# Substitutions in a minibinder against a Ligilactobacillus flavodoxin-like protein

The binder, a 65-residue helical miniprotein, covers a cluster of loops and an adjoining helix on a flavodoxin-like domain-containing protein from Ligilactobacillus. This surface mixes aromatic and aliphatic side chains with polar groups.

Target sequence: MGKLVLYFSEFGNTESIAKRIAEKTGADICKIEPIEPYPENLQEVMEIGQNETDNETMRPIKQLEVDLSKYDKVILGMPTWWYHVPPCVESFLKNAALERITVFVTDSGIPINVDDEMKRISPNTYVESSEIIEFTPLVEPSRLVTPLEEIDVWIETL

Starting binder: MTMKEAIEIMLEVFEKEIPEERLRELYERIEGKDPNEIAFILRDEFYKADLKEDKMEVQALYSNF

Modelled complex:
């Protein structure tokens, strides 16, 4: 039975953490991807993301390339979008019927309440723990604020 | 950064960008509320106020991409 890091990331912050987890733990890694990609322009992504979260739009995602039943540890990584779980991650969670996960969230200063969001989206999923990893508020380049040493200590608990 | 510190940054932007009368109304609205409620109120007011010059910095506080 193995470990899986599953993540959504548009500009790389969440992806960098997911890759570090996979490198240090030997976990398999899988990206959650929308069927229709978001634009490359950040301002357009911000506007689309705001609209989608306000309207509770479920963004369709590609079928995952992994069989979730093969893993006894699933680590789900996501950025914070407009004070919520991103639409792509919400789509995944509503369809996956996972019994338990560990969560990490990348944010820019205003963290979400992971438990409240999970109760709203997938109330039967047990969140073993959640970790908040802060980056600077702006992108290109966004910089890691949470000390890497603290992140590595957390990774060791996985 | 703490939630309180992030909220203070947001309020500083509003102090620069919106009329004093609307700012007073905003402070009355958030009075006595917890930080999560305040963050939600400020997000909504940000889009109503159309804060053009600081838009990306304020938007980025609510999102990481």
């Amino acid at each position: 039975m193995g470990k899986l890091v599953l993540y959504f990331s548009e500009f790389g912050n969440t992806e960098s953490i997911a890759k570090r987890i996979a490198e240090k733990t030997g976990a398999d890694i899988c990206k959650i991807e929308p069927i229709e990609p978001y634009p490359e322009n950040l301002q357009e992504v911000m506007e689309i993301g705001q609209n989608e979260t306000d309207n509770e739009t479920m963004r369709p995602i590609k079928q995952l390339e992994v069989d979730l039943s093969k893993y006894d540890k699933v680590i789900l990584g996501m950025p914070t979008w407009w004070y919520h779980v991103p639409p792509c991650v919400e789509s995944f969670l509503k369809n996956a019927a996972l019994e338990r996960i560990t969560v990490f969230v990348t944010d820019s200063g205003i963290p979400i309440n992971v438990d409240d969001e999970m109760k709203r989206i997938s109330p039967n999923t047990y969140v073993e723990s959640s970790e908040i990893i802060e980056f600077t508020p702006l992108v290109e380049p966004s910089r890691l604020v949470t000390p890497l040493e603290e992140i590595d200590v957390w990774i060791e608990t996985l | 950064m703490t939630m309180k510190e992030a909220i203070e940054i947001m309020l500083e932007v509003f102090e620069k960008e919106i009329p004093e009368e609307r700012l007073r109304e905003l402070y009355e609205r958030i009075e006595g509320k917890d930080p999560n409620e305040i963050a939600f109120i400020l997000r909504d007011e940000f889009y109503k106020a159309d804060l053009k010059e600081d838009k990306m910095e304020v938007q980025a506080l609510y999102s990481n991409f």

All structures and binding effects are computed, and none has been checked by experiment. Each candidate is compared with the parent sequence, the best design up to that point. Substituted residues are always the binder's.

1. N36->F changes a helix 3 residue that grazes target Y83, and F65->A trims the terminal ring lying against target F11, L42, V45, M46 and W81. Predicted affinity is lower, and the parent stays. No reliable complex emerges; lost hydrophobic packing is a plausible cause, though neither substitution is isolated.

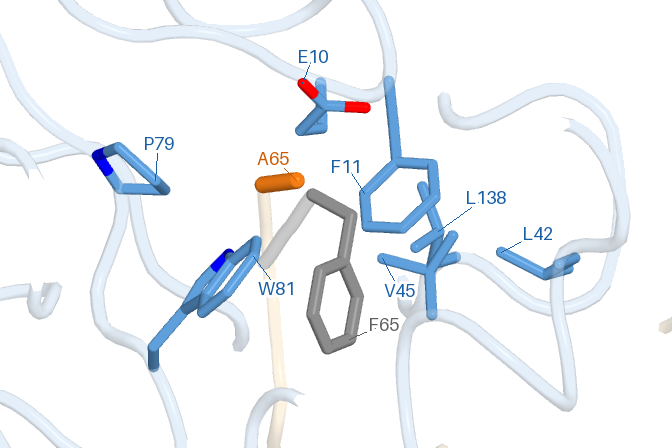
F65->A is shown near target F11, L42 and W81, with the old side chain gray, the new one orange and target residues blue. These views use one predicted model apiece and draw its polar contacts as dashes; the discussion ignores those that don't recur across predictions.

2. F40->K replaces a helix 3 residue that skims target Y83, while S63->F replaces a tail serine hydrogen-bonded to the target's W82 backbone. The pair is expected to enhance affinity and is carried forward. Binder K40 rests on target Y83, and F63 fits among target M46, G49, Q50, W81 and W82. Burying the ring probably outweighs the lost hydrogen bond, but either substitution may contribute.

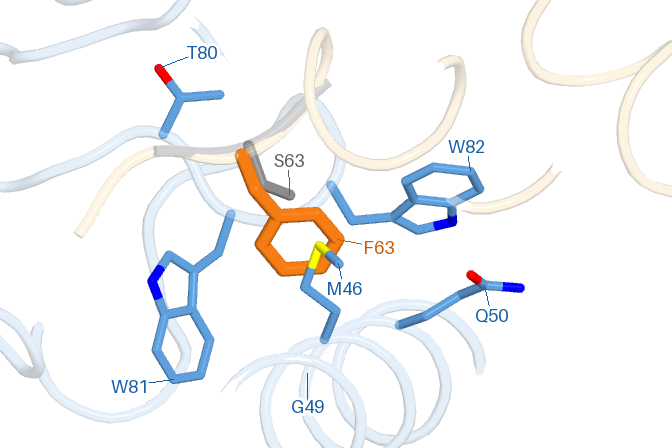
S63->F is shown with target M46, G49, Q50, W81 and W82.

3. Y62->S removes a helix 4 ring contacting target W82, Y83 and I110, and F63->Y adds a hydroxyl to the ring between target M46 and W82. This candidate underperforms sharply in silico and cannot be placed reliably. Lost packing, a poorly accommodated hydroxyl or both could be responsible.

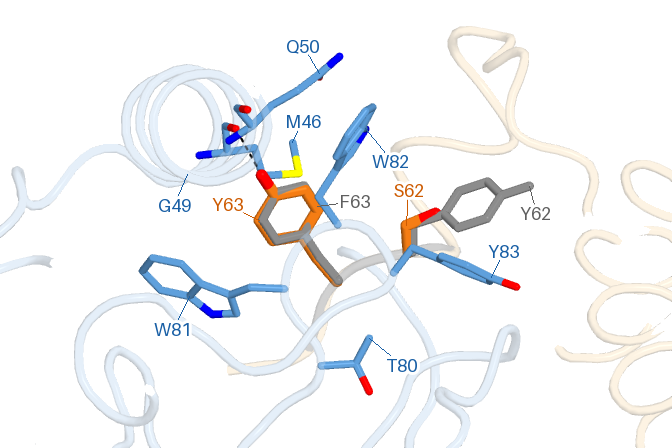
Y62->S and F63->Y are shown with target M46, W81, W82 and Y83.

4. N64->M replaces a tail amide that hydrogen-bonds to target N13, T106, S108 and the D107 backbone. Predicted affinity is much lower. The binding geometry is uncertain, but methionine presumably cannot satisfy these polar partners.

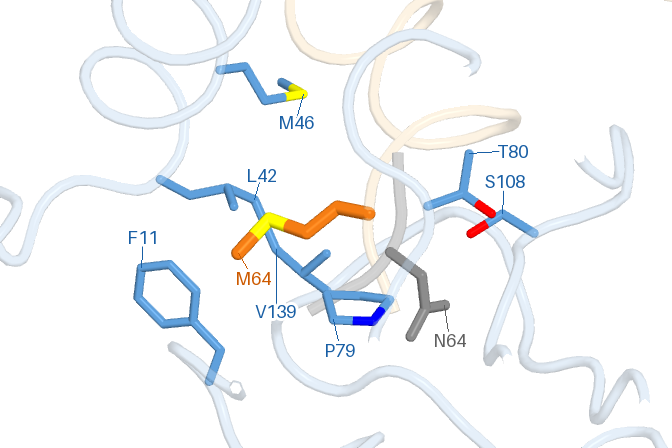
N64->M is overlaid on the parent's pose, near target F11, P79, T80 and S108.

5. A60->T alters a helix 4 residue in marginal contact with target M46, S108 and P137, and F63->S withdraws the ring from the target's M46/W81/W82 pocket. Together they are predicted to diminish binding. No dependable pose results; an emptied pocket is a reasonable explanation, although threonine also suits helices less well than alanine.

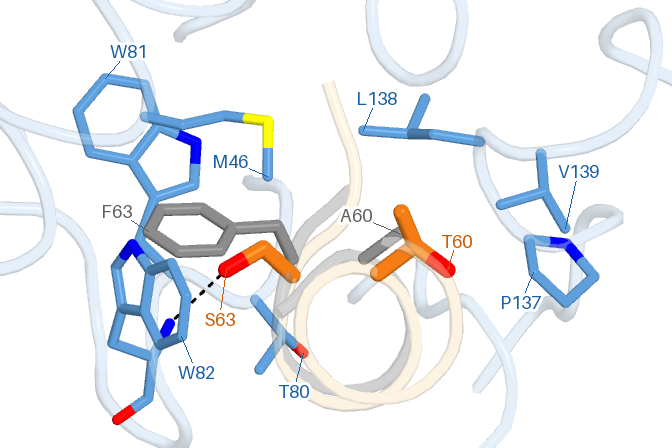
A60->T and F63->S are shown with target M46, W81, W82 and P137.

6. A39->I and Y47->L both lie in helix 3, where the alanine touches target I110 and the tyrosine hydrogen-bonds to target D54 and W82. The candidate outperforms in silico and becomes the parent sequence. Binder I39 reaches both Y83 and I110 of the target, while L47 keeps contact with target W82 without the hydrogen bonds. A better nonpolar fit seems likely.

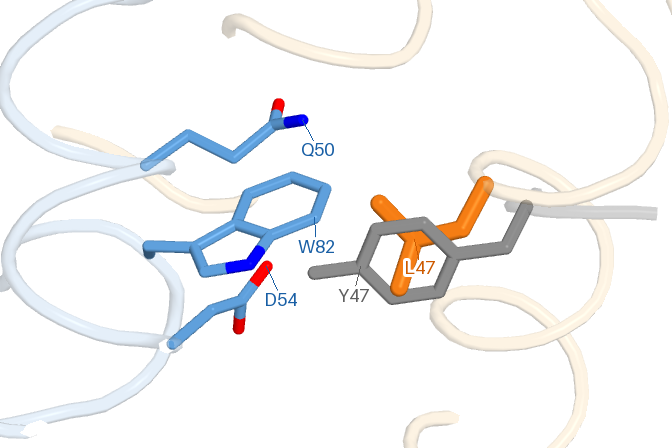
Y47->L is shown with target Q50, D54 and W82.

7. I39->A shortens the side chain spanning target Y83 and I110. It is expected to reduce affinity. Alanine only brushes I110, and although binder M3 and M10 now meet that residue, they apparently cannot replace the isoleucine's packing.

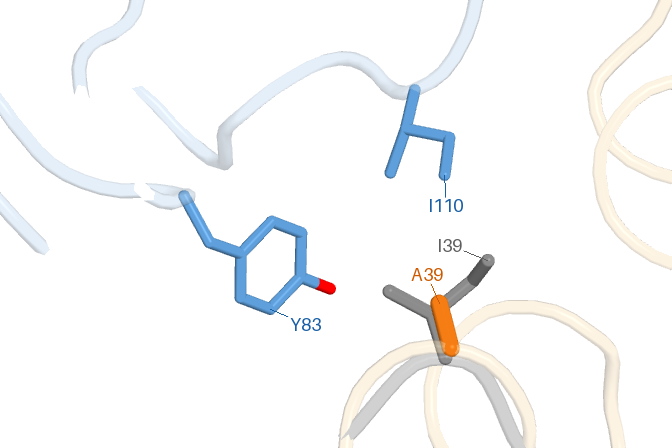
I39->A is shown with target Y83 and I110.

8. A60->T and L61->P change helix 4, where the alanine contacts target M46 and L138 and the leucine contacts target P137. Predicted affinity is far lower, with no trustworthy pose. Proline may distort the helix leading into the tail, but threonine's share is unresolved.

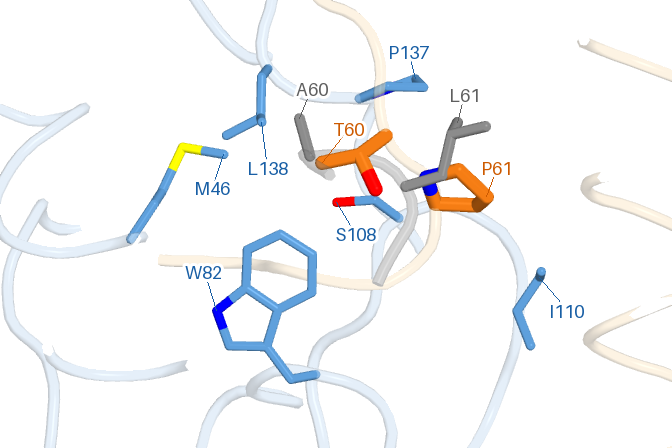
A60->T and L61->P are shown with target M46, P137 and L138.

9. L47->Y restores tyrosine where leucine lies against target W82. This is predicted to diminish binding, even though hydrogen bonds to target D54 and W82 return. The contacts alone do not explain the result; perhaps those bonds fail to repay the cost of displacing water.

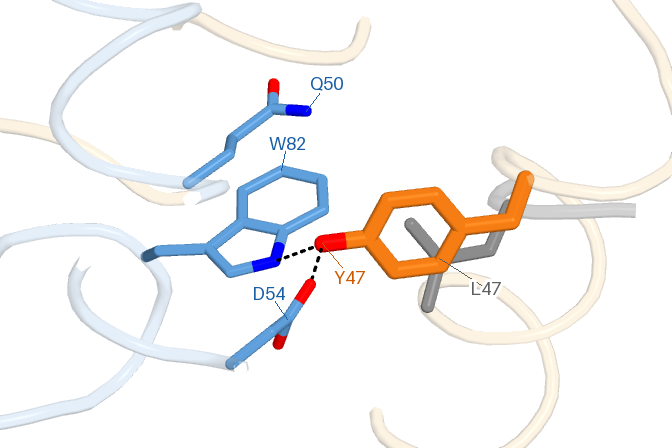
L47->Y is shown with target Q50, D54 and W82.

10. R43->W removes a helix 3 arginine hydrogen-bonded to target H84 and the W82 backbone, and N64->Q lengthens the amide held by target N13, T106 and S108. The candidate underperforms heavily in silico, and its placement is uncertain. Glutamine may overreach the polar site, and losing the arginine's bonds could also matter.

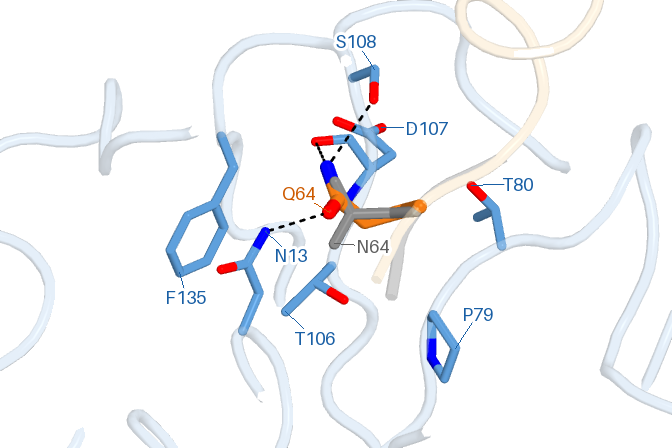
N64->Q is shown with target N13, T106, D107 and S108.

11. F63->I and F65->G remove both tail rings, one from the target's M46/W81/W82 pocket and one from beside target F11 and L42. They are expected to reduce affinity greatly. Isoleucine keeps target M46 and W81 but loses G49, Q50 and W82, while glycine makes only backbone hydrogen bonds. Those bonds appear insufficient without the side-chain packing.

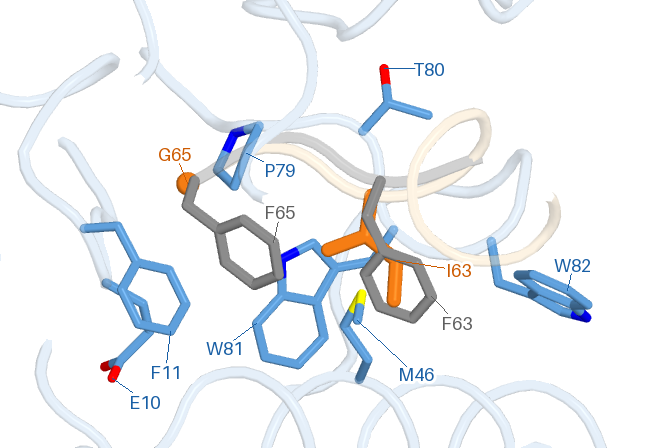
F63->I and F65->G are shown with target F11, M46, W81 and W82.

12. M3->L changes a helix 1 contact with target P111, and F63->I replaces the ring between target M46 and W82. Predicted affinity is much lower. Leucine shifts to target I110, and isoleucine again misses target G49, Q50 and W82. The recurrence suggests an underfilled pocket, without excluding an effect of leucine.

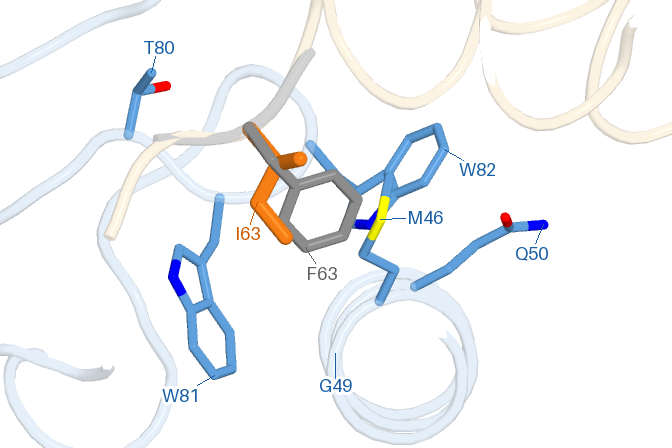
F63->I is shown with target M46, G49, Q50, W81 and W82.

13. K40->I replaces the helix 3 lysine resting on target Y83. It is predicted to boost binding and joins the parent sequence. Isoleucine touches the same residue, so no new partner explains the gain; an uncharged, less flexible side chain may suit that ring better.

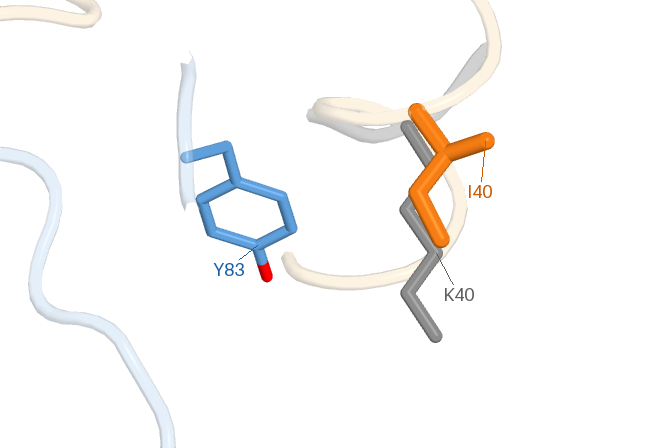
K40->I is shown with target Y83.

14. E57->Y changes a helix 4 glutamate that scarcely reaches target V139. The candidate underperforms in silico. Tyrosine adds packing against target P137 and V139, but binder F65 loses its backbone hydrogen bond to target F11, possibly reflecting a less favorable seating of the tail.

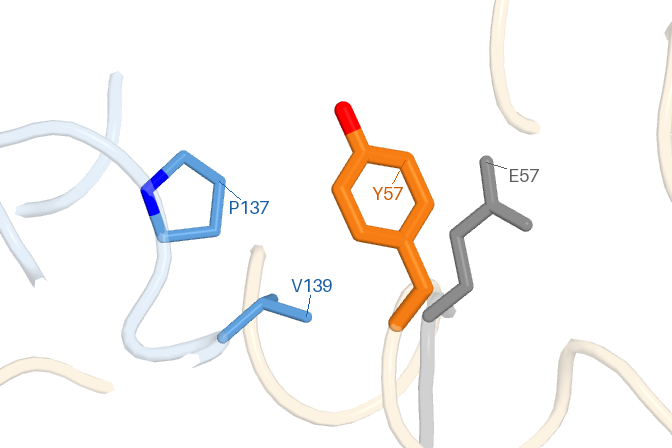
E57->Y is shown with target P137 and V139.

15. M3->V shortens the residue touching target P111, and F46->W enlarges a helix 3 ring touching target W82. The pair is predicted to diminish binding substantially. Both contacts persist and leave the drop unexplained; crowding by tryptophan or weaker helix formation by valine is possible.

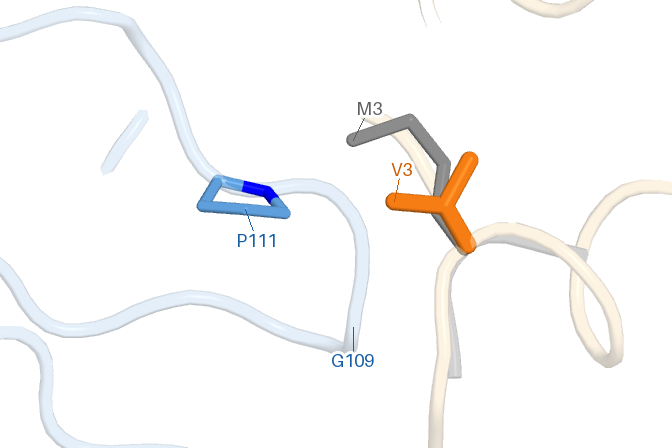
M3->V is shown with target G109 and P111.

16. N36->R replaces an asparagine now hydrogen-bonded to target Y83, and F63->V shrinks the occupant of the target's M46/W81/W82 pocket. Predicted affinity is far lower, and no convincing pose is found. Valine is probably too small, though arginine may add to the loss.

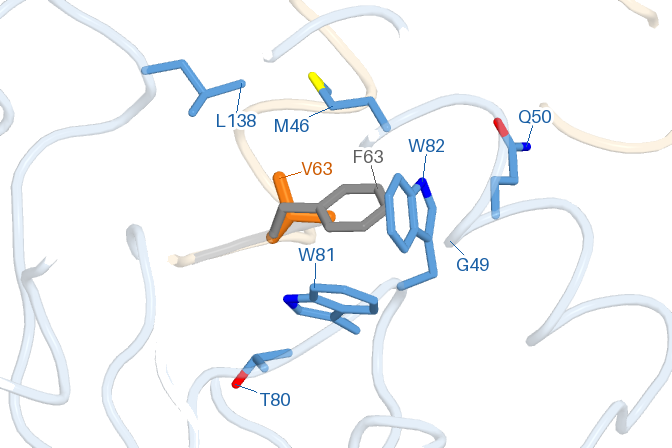
F63->V is shown with target M46, G49, Q50, W81 and W82.

Candidate 13 is the best overall. It differs from the start by A39->I, F40->I, Y47->L and S63->F, and its predicted affinity is much higher.

Final binder: MTMKEAIEIMLEVFEKEIPEERLRELYERIEGKDPNEIIIILRDEFLKADLKEDKMEVQALYFNF

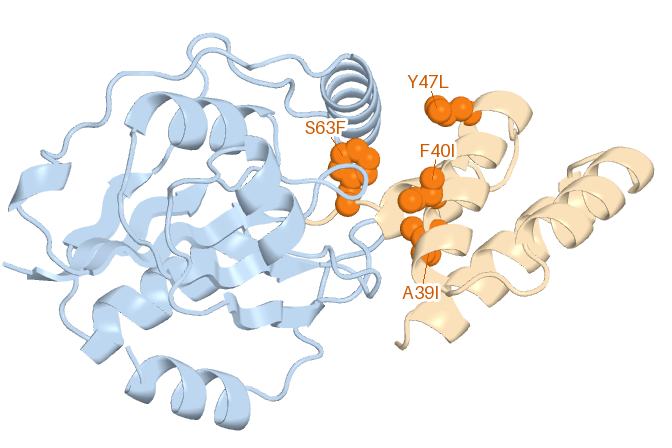
The final complex is shown with the target pale blue, the binder pale orange and side chains that differ from the start as orange spheres.

The predictions favor a binder anchored by its C-terminal residues: phenylalanine at 63 among target M46, G49, Q50, W81 and W82; asparagine at 64 bonding to target N13, T106 and S108; and phenylalanine at 65 against target F11, L42 and W81. Binder Y62 adds packing and backbone hydrogen bonds at target W82. Along helix 3, they favor aliphatic side chains, with isoleucines at 39 and 40 on target Y83 and leucine at 47 on target W82, alongside the retained R43 and F46.

Single substitutions argue against methionine at 64, alanine at 39, and tyrosine at 47 or 57. Paired substitutions, which are less conclusive, argue against replacing the rings at 62, 63 or 65, lengthening the amide at 64, or placing proline in helix 4. Extra contacts or hydrogen bonds do not by themselves ensure higher predicted affinity.